# Designing a minibinder for a deazaflavin-dependent oxidoreductase

The target is a nitroreductase family deazaflavin-dependent oxidoreductase from Micromonosporaceae.

Target sequence: MTELPVDQREYNRKLIAEFRASGRRIEDRPLLLLTTAGRRSGQPRTTPMMYIRVDDGMYVIASNAGAVNDPDWFRNLVAEPAVTVEAEGEEYAAVARPVADEDRPVLWTRICERYPFFTEHQNGVERKIPVVELLRRG

Starting binder: DDDDDSGNSGNDMYANFSRVINRLLKLAKKAKTYKDVLKQYKRFKLREEGMKEEVGLSKKFKKWLDEVRKEFLKLLEEAKKREQ

Every structure and binding effect here is computed, and none is measured.

## Helices 1 and 2

The interface after Asp5→Glu/Asn22→Met/Glu53→Met is predicted to be more stable, so this design becomes the parent, the base for further replacements. On helix 2, Glu53 lay against the target's Phe117, whereas Met53 also reaches target Pro30, Met50 and Tyr115. A flexible, nonpolar side chain plausibly suits this greasy patch better than a carboxylate. Met22 settles against target Met1, while Glu5, in the N-terminal loop, only grazes the target. The three replacements share the credit.

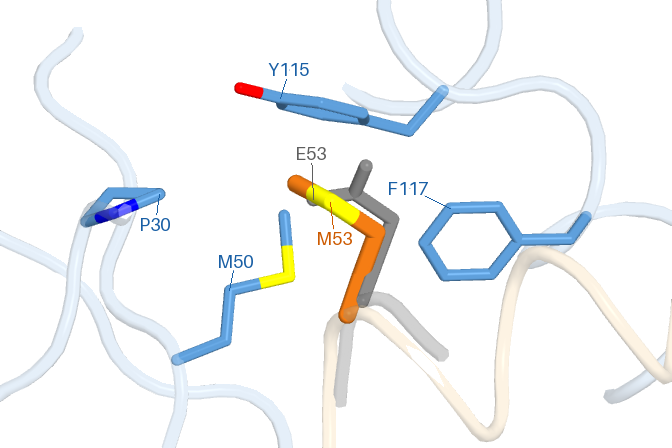
Glu53→Met beside target Pro30, Met50, Tyr115 and Phe117, with the old side chain gray, the new one orange and the target's residues blue. Throughout, dashed lines are the polar contacts of just the one model drawn; the description keeps to bonds found in a majority of the models.

Introduced into the binder, Met22→Val/Arg47→Asn/Lys60→Arg leaves predicted affinity about the same, and the parent stays. Val22 loses the contact with target Met1, and Arg60 loses the one with target Asp7. Asn47 trades a salt bridge to target Glu120 for a hydrogen bond. New bonds from binder Asn16 to the backbone of target Ala65 and Gly66 may compensate.

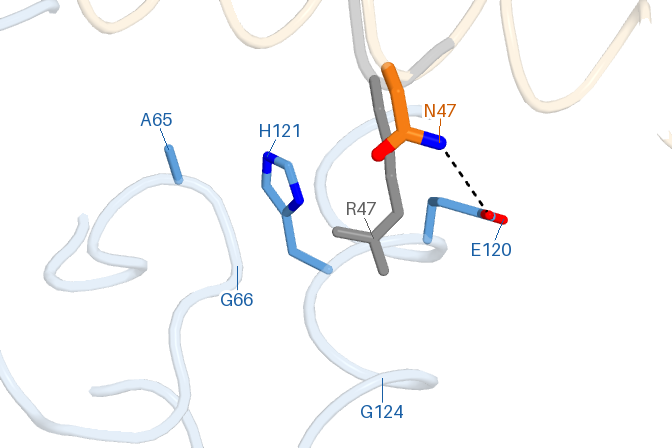
Arg47→Asn with target Ala65, Gly66, Glu120, His121 and Gly124.

The Lys30→Asn variant's modelled binding parallels the parent's, and it is not kept. Neither side chain at this helix 1 position makes lasting contact with the target, which probably explains the indifference.

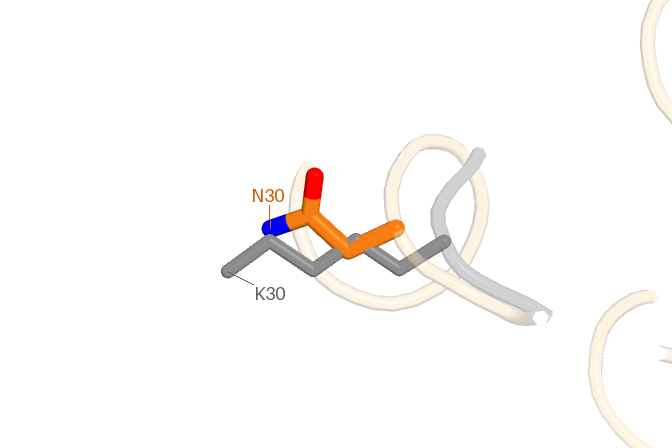
Lys30→Asn, with no target residue close enough to draw.

## Helix 3 and the Glu120 contact

Phe61→Met appears beneficial to predicted binding and joins the parent. On helix 3, the phenyl ring rested on target Pro5, while methionine fits among target Leu4, Val6 and Tyr11. Binder Tyr14 and Phe17 also gain contacts with this stretch. A bendable side chain probably follows the target's N-terminal surface better than a rigid ring does.

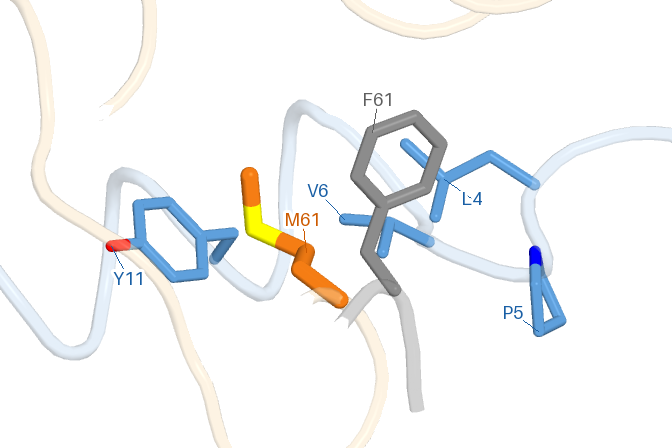
Phe61→Met with target Leu4, Pro5, Val6 and Tyr11.

As a result of Arg47→Tyr, predicted affinity is neither gained nor lost, so arginine stays. Tyrosine still lies against target Glu120 and His121, but gives up the salt bridge and a hydrogen bond to that glutamate's backbone. Together with the earlier Asn47 design, this suggests that position 47 does not need a positive charge.

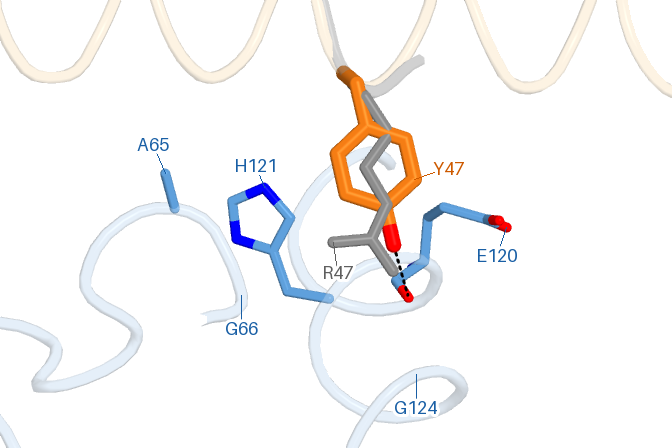
Arg47→Tyr with target Ala65, Gly66, Glu120, His121 and Gly124.

## Where the loop meets helix 1

The interface after Ser6→Asp/Asn11→Thr/Glu49→Pro/Val55→His is predicted to be far less stable, and the design is dropped. The variant cannot be placed reliably on the target, so only the old contacts offer clues. Asn11 hydrogen-bonded to target Asn64 and Asp72, and Val55 sat against target Tyr11, with backbone bonds to that residue and to target Arg29. Histidine may crowd this spot and Pro49 may distort helix 2, but neither is tested alone.

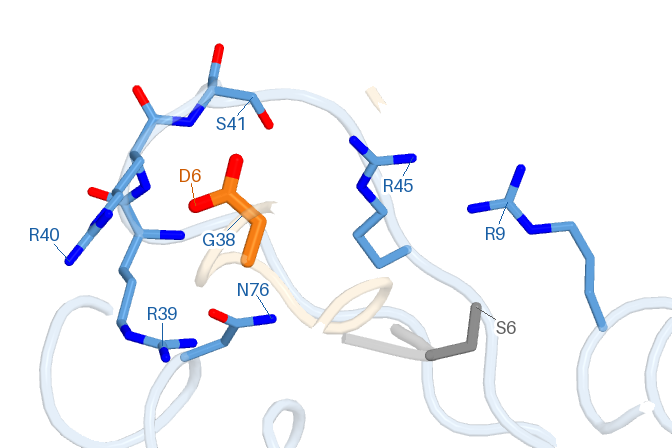
Ser6→Asp, laid onto the earlier design's pose, with target Arg9, Gly38, Arg39, Arg40, Ser41, Arg45 and Asn76.

Introduced into the binder, Asp12→Ser/Met13→Pro/Tyr14→Ser/Val20→Ala improves predicted affinity, and all four carry forward. Ser14 gives up the tyrosine's contact with target Tyr11, but stays against target Val6 and adds a side-chain hydrogen bond to target Gln8. Pro13 leaves target Asn64 and Ala65 to rest on that same glutamine, which Ser12 touches too. Proline often suits the first turn of a helix and may steady helix 1 here. Position 20 is out of contact before and after.

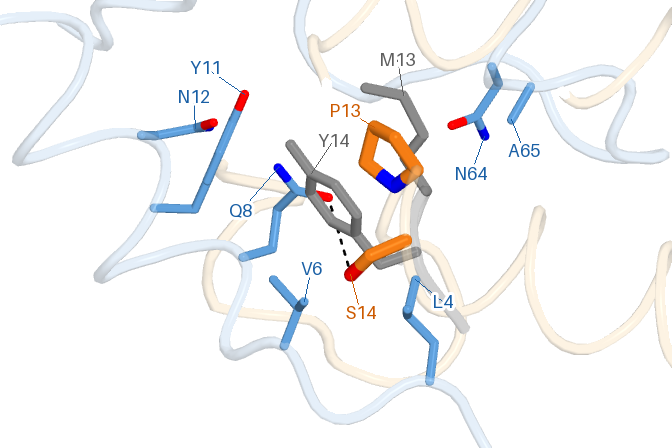
Tyr14→Ser and Met13→Pro with target Leu4, Val6, Gln8, Tyr11, Asn12, Asn64 and Ala65.

The Glu5→Asn/Ser18→Leu/Leu46→Tyr/Trp64→Arg variant underperforms the parent in predicted binding and is set aside. Trp64 covered target Met1, Glu3, Leu4 and Pro5 and hydrogen-bonded to the backbone of target Thr2, whereas arginine only brushes the methionine. Losing that broad aromatic face is a likely cost. Leu18 also forfeits a hydrogen bond to target Leu4. Asn5 stays beside target Asp72, and Tyr46 keeps the leucine's partners.

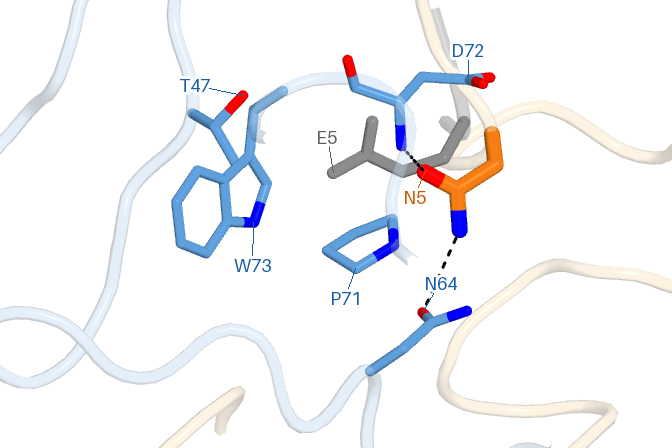
Glu5→Asn with target Thr47, Asn64, Pro71, Asp72 and Trp73.

## The acidic tail

Asp3→Ile/Asp4→Val/Arg43→Leu appears detrimental to predicted binding, and the parent is retained. Both aspartates formed salt bridges with target Arg45, and Asp4 also paired with target Arg9. Their nonpolar substitutes cannot, and the tail moves, with Val4 landing on target Asn12, Arg13 and Ile16. On helix 2, Leu43 still touches target Glu120 but offers no countercharge. Lost charge pairing at either site could explain the decline.

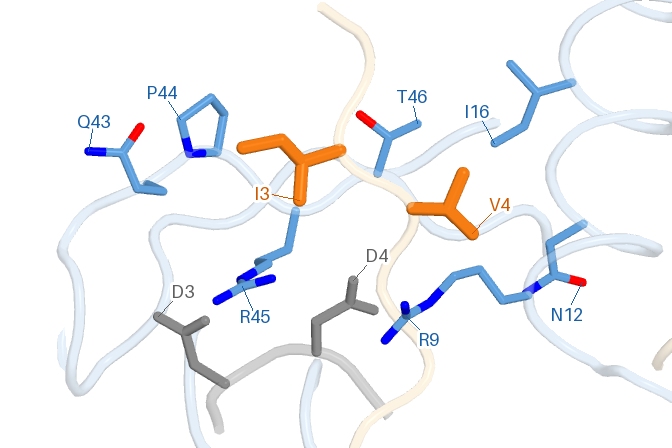
Asp3→Ile and Asp4→Val, with the old binder laid onto the new pose, near target Arg9, Asn12, Ile16, Gln43, Pro44, Arg45 and Thr46.

As a result of Asp3→Gln/Asn11→Tyr/Ser14→Tyr/Glu54→Val, much predicted affinity is lost, and the design is discarded. Val54 remains against target Phe117 and Phe118 but cannot make the glutamate's hydrogen bonds to target Ser63 and His121. Tyr11 loses the asparagine's bonds to target Asn64 and Asp70, and Gln3 leaves the target loop around Arg39. Tyr14 still bonds to target Gln8, so the missing polar contacts elsewhere are likelier causes.

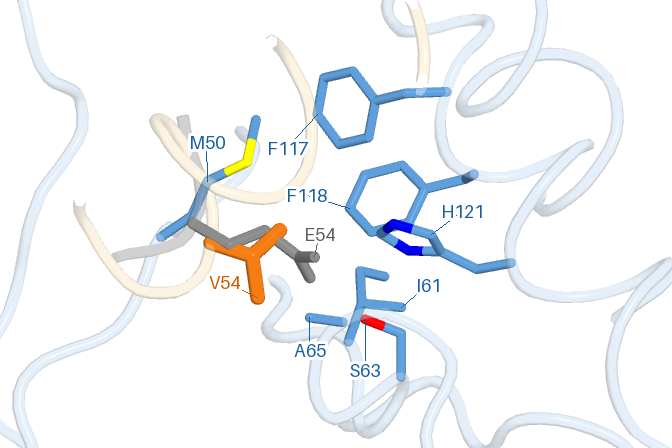
Glu54→Val with target Met50, Ile61, Ser63, Ala65, Phe117, Phe118 and His121.

The interface after Asp3→Phe is predicted to be about as stable as before, and the parent is unchanged. The aspartate's hydrogen bonds to target Arg39, Arg40 and Ser41 disappear along with its salt bridge, and the ring leans on target Arg9 instead. The tail seems able to settle in more than one way, so Asp3 may matter less than its contacts imply.

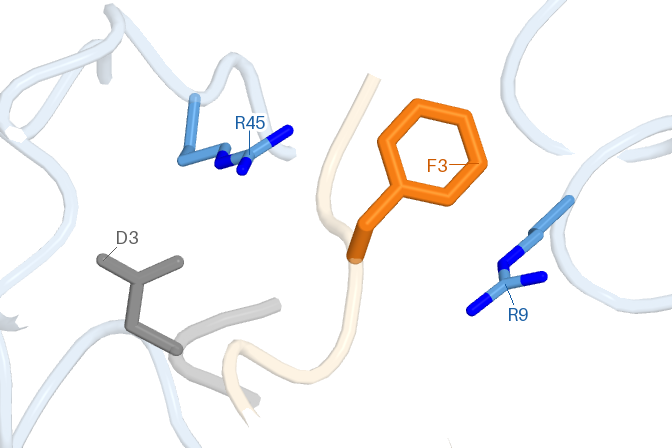
Asp3→Phe, with the old binder laid onto the new pose, beside target Arg9 and Arg45.

Introduced into the binder, Asp2→Asn/Glu5→Ala/Asn16→Lys severely compromises predicted affinity and is not adopted. Despite the nearby like charge, Glu5 lay against target Asp72 and bonded to the backbone of that residue and of target Trp73. Alanine hardly reaches them. Lys16 exchanges contacts with target Asn64 and Ala67 for a bond to target Gly66, and binder Asn11 loses its bond to target Asn64 too. Position 2 is marginal either way, which points toward the other replacements.

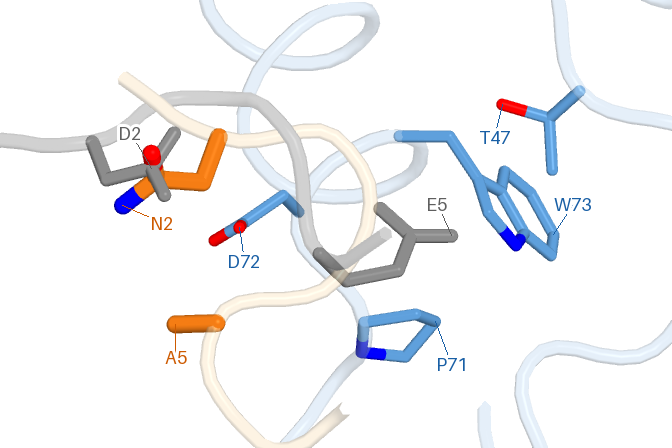
Glu5→Ala and Asp2→Asn with target Thr47, Pro71, Asp72 and Trp73.

## The first turns of helix 1

The Asp4→Ile/Ser14→Lys/Met61→Ile variant's computed binding falls short of the parent's, so it goes no further. Ile4 loses the salt bridges to target Arg9 and Arg45 and finds no new partner. Lys14 reaches target Tyr11 but lacks the serine's side-chain bond to target Gln8. The shorter, branched Ile61 no longer touches that target tyrosine. Any of these could contribute.

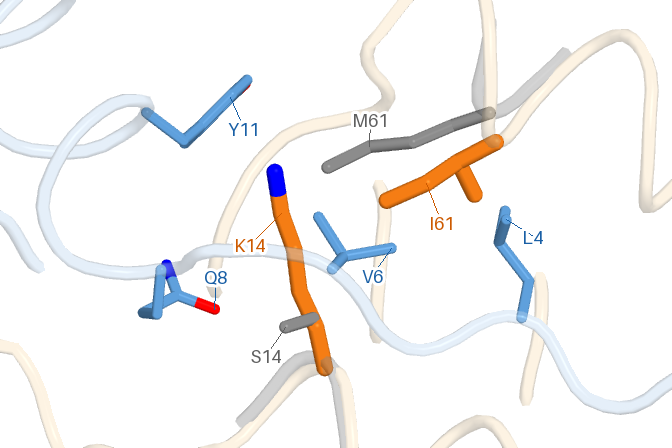
Ser14→Lys and Met61→Ile with target Leu4, Val6, Gln8 and Tyr11.

Asn16→Ser/Arg43→Ala/Leu46→Asn/Lys60→Ser appears strongly detrimental to predicted binding and is left behind. Ser16 bonds to the backbone of target Gly66 and Ala67 in place of target Asn64. Ala43 loses the salt bridge to target Glu120, and Asn46 hydrogen-bonds to that glutamate but leaves target Pro116. Ser60 moves closer to target Pro5. The new contacts apparently cannot make up for the lost charge pair and nonpolar cover.

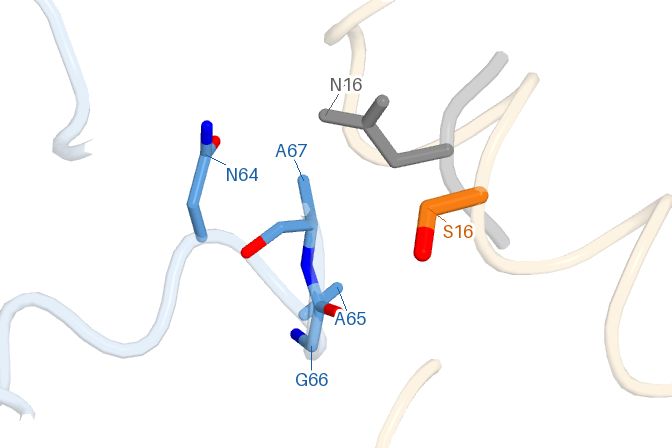
Asn16→Ser with target Asn64, Ala65, Gly66 and Ala67.

As a result of Pro13→Ser, predicted affinity is lost, and proline stays. Serine gains a hydrogen bond to target Asn64 but gives up contact with target Gln8, and binder Asp3 and Glu5 lose bonds farther along the tail. This single replacement supports a role for proline, perhaps in stiffening the junction between loop and helix.

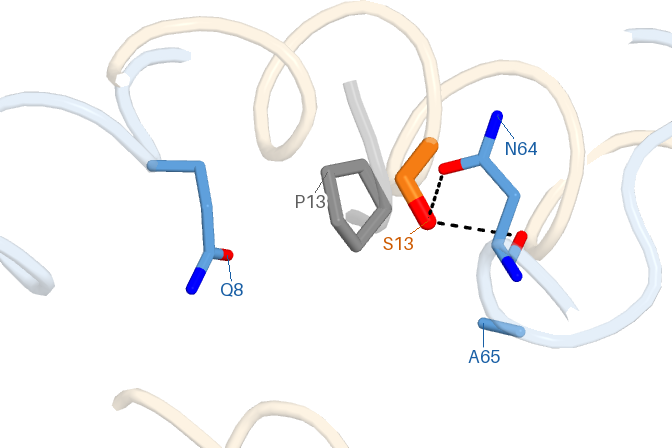
Pro13→Ser with target Gln8, Asn64 and Ala65.

## The edges of the interface

The interface after Glu5→Pro/Arg43→Gln/Arg47→Asn is predicted to be less stable, and the parent stands. Pro5, which lacks both a carboxylate and a backbone NH, leaves target Asp72 and Trp73 as the tail shifts. Both salt bridges to target Glu120 also vanish. Since Asn47 was tolerated earlier, the cost may lie at position 5 or 43, or in removing both arginines together.

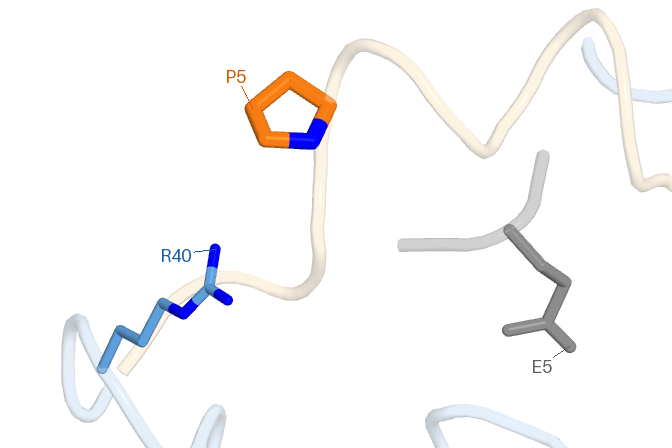
Glu5→Pro, with the old binder laid onto the new pose, near target Arg40.

Introduced into the binder, Glu71→Leu conserves predicted affinity and is not carried forward. Both side chains on helix 3 touch target Met1, and the more hydrophobic one finds no additional partner.

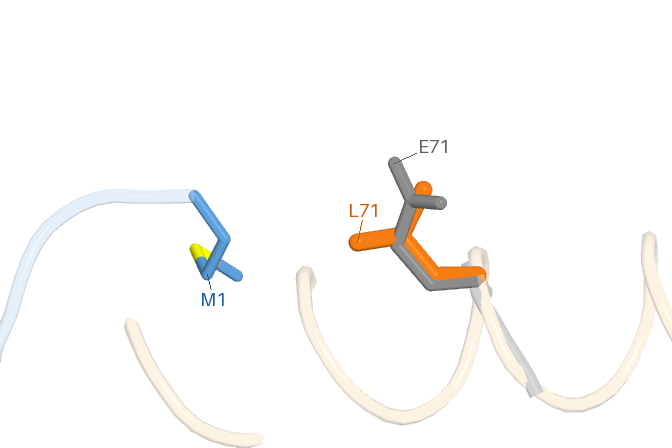
Glu71→Leu beside target Met1.

## The whole interface

The best design overall combines Asp5→Glu/Asp12→Ser/Met13→Pro/Tyr14→Ser/Val20→Ala/Asn22→Met/Glu53→Met/Phe61→Met. It is predicted to bind far better than the starting binder, with a confidently modelled interface.

Final binder: DDDDESGNSGNSPSANFSRAIMRLLKLAKKAKTYKDVLKQYKRFKLREEGMKMEVGLSKKMKKWLDEVRKEFLKLLEEAKKREQ

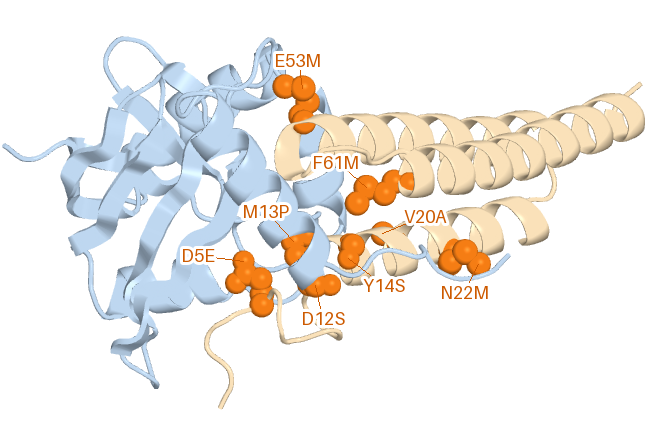
The final complex, with the target pale blue, the binder pale orange and side chains that differ from the start as orange spheres.

The predictions favor nonpolar cover on two target surfaces. The target's N-terminal stretch takes a flexible methionine at binder position 61 and a broad tryptophan at 64. The patch around target Phe117 takes Met53 and Leu46, with Glu54 supplying hydrogen bonds alongside.

They also favor proline at binder position 13 and a small hydrogen-bonding serine at 14, both facing target Gln8, plus asparagines at 11 and 16 for target Asn64. Charge pairing is favored from binder Asp4 to target Arg9 and Arg45, and from binder Arg43 to target Glu120, while binder Glu5 holds the backbone around target Trp73. Among these preferences, only Met61 and Pro13 are supported by single replacements, so the rest are less certain.

Binder positions 3, 30, 47 and 71 each tolerate the single replacement tried. The predictions argue against nonpolar residues at 4, stripping polar bonds from 5, 11 or 54, and giving up the ring at 64. Proline within helix 2 and extra bulk at 55 also deserve caution.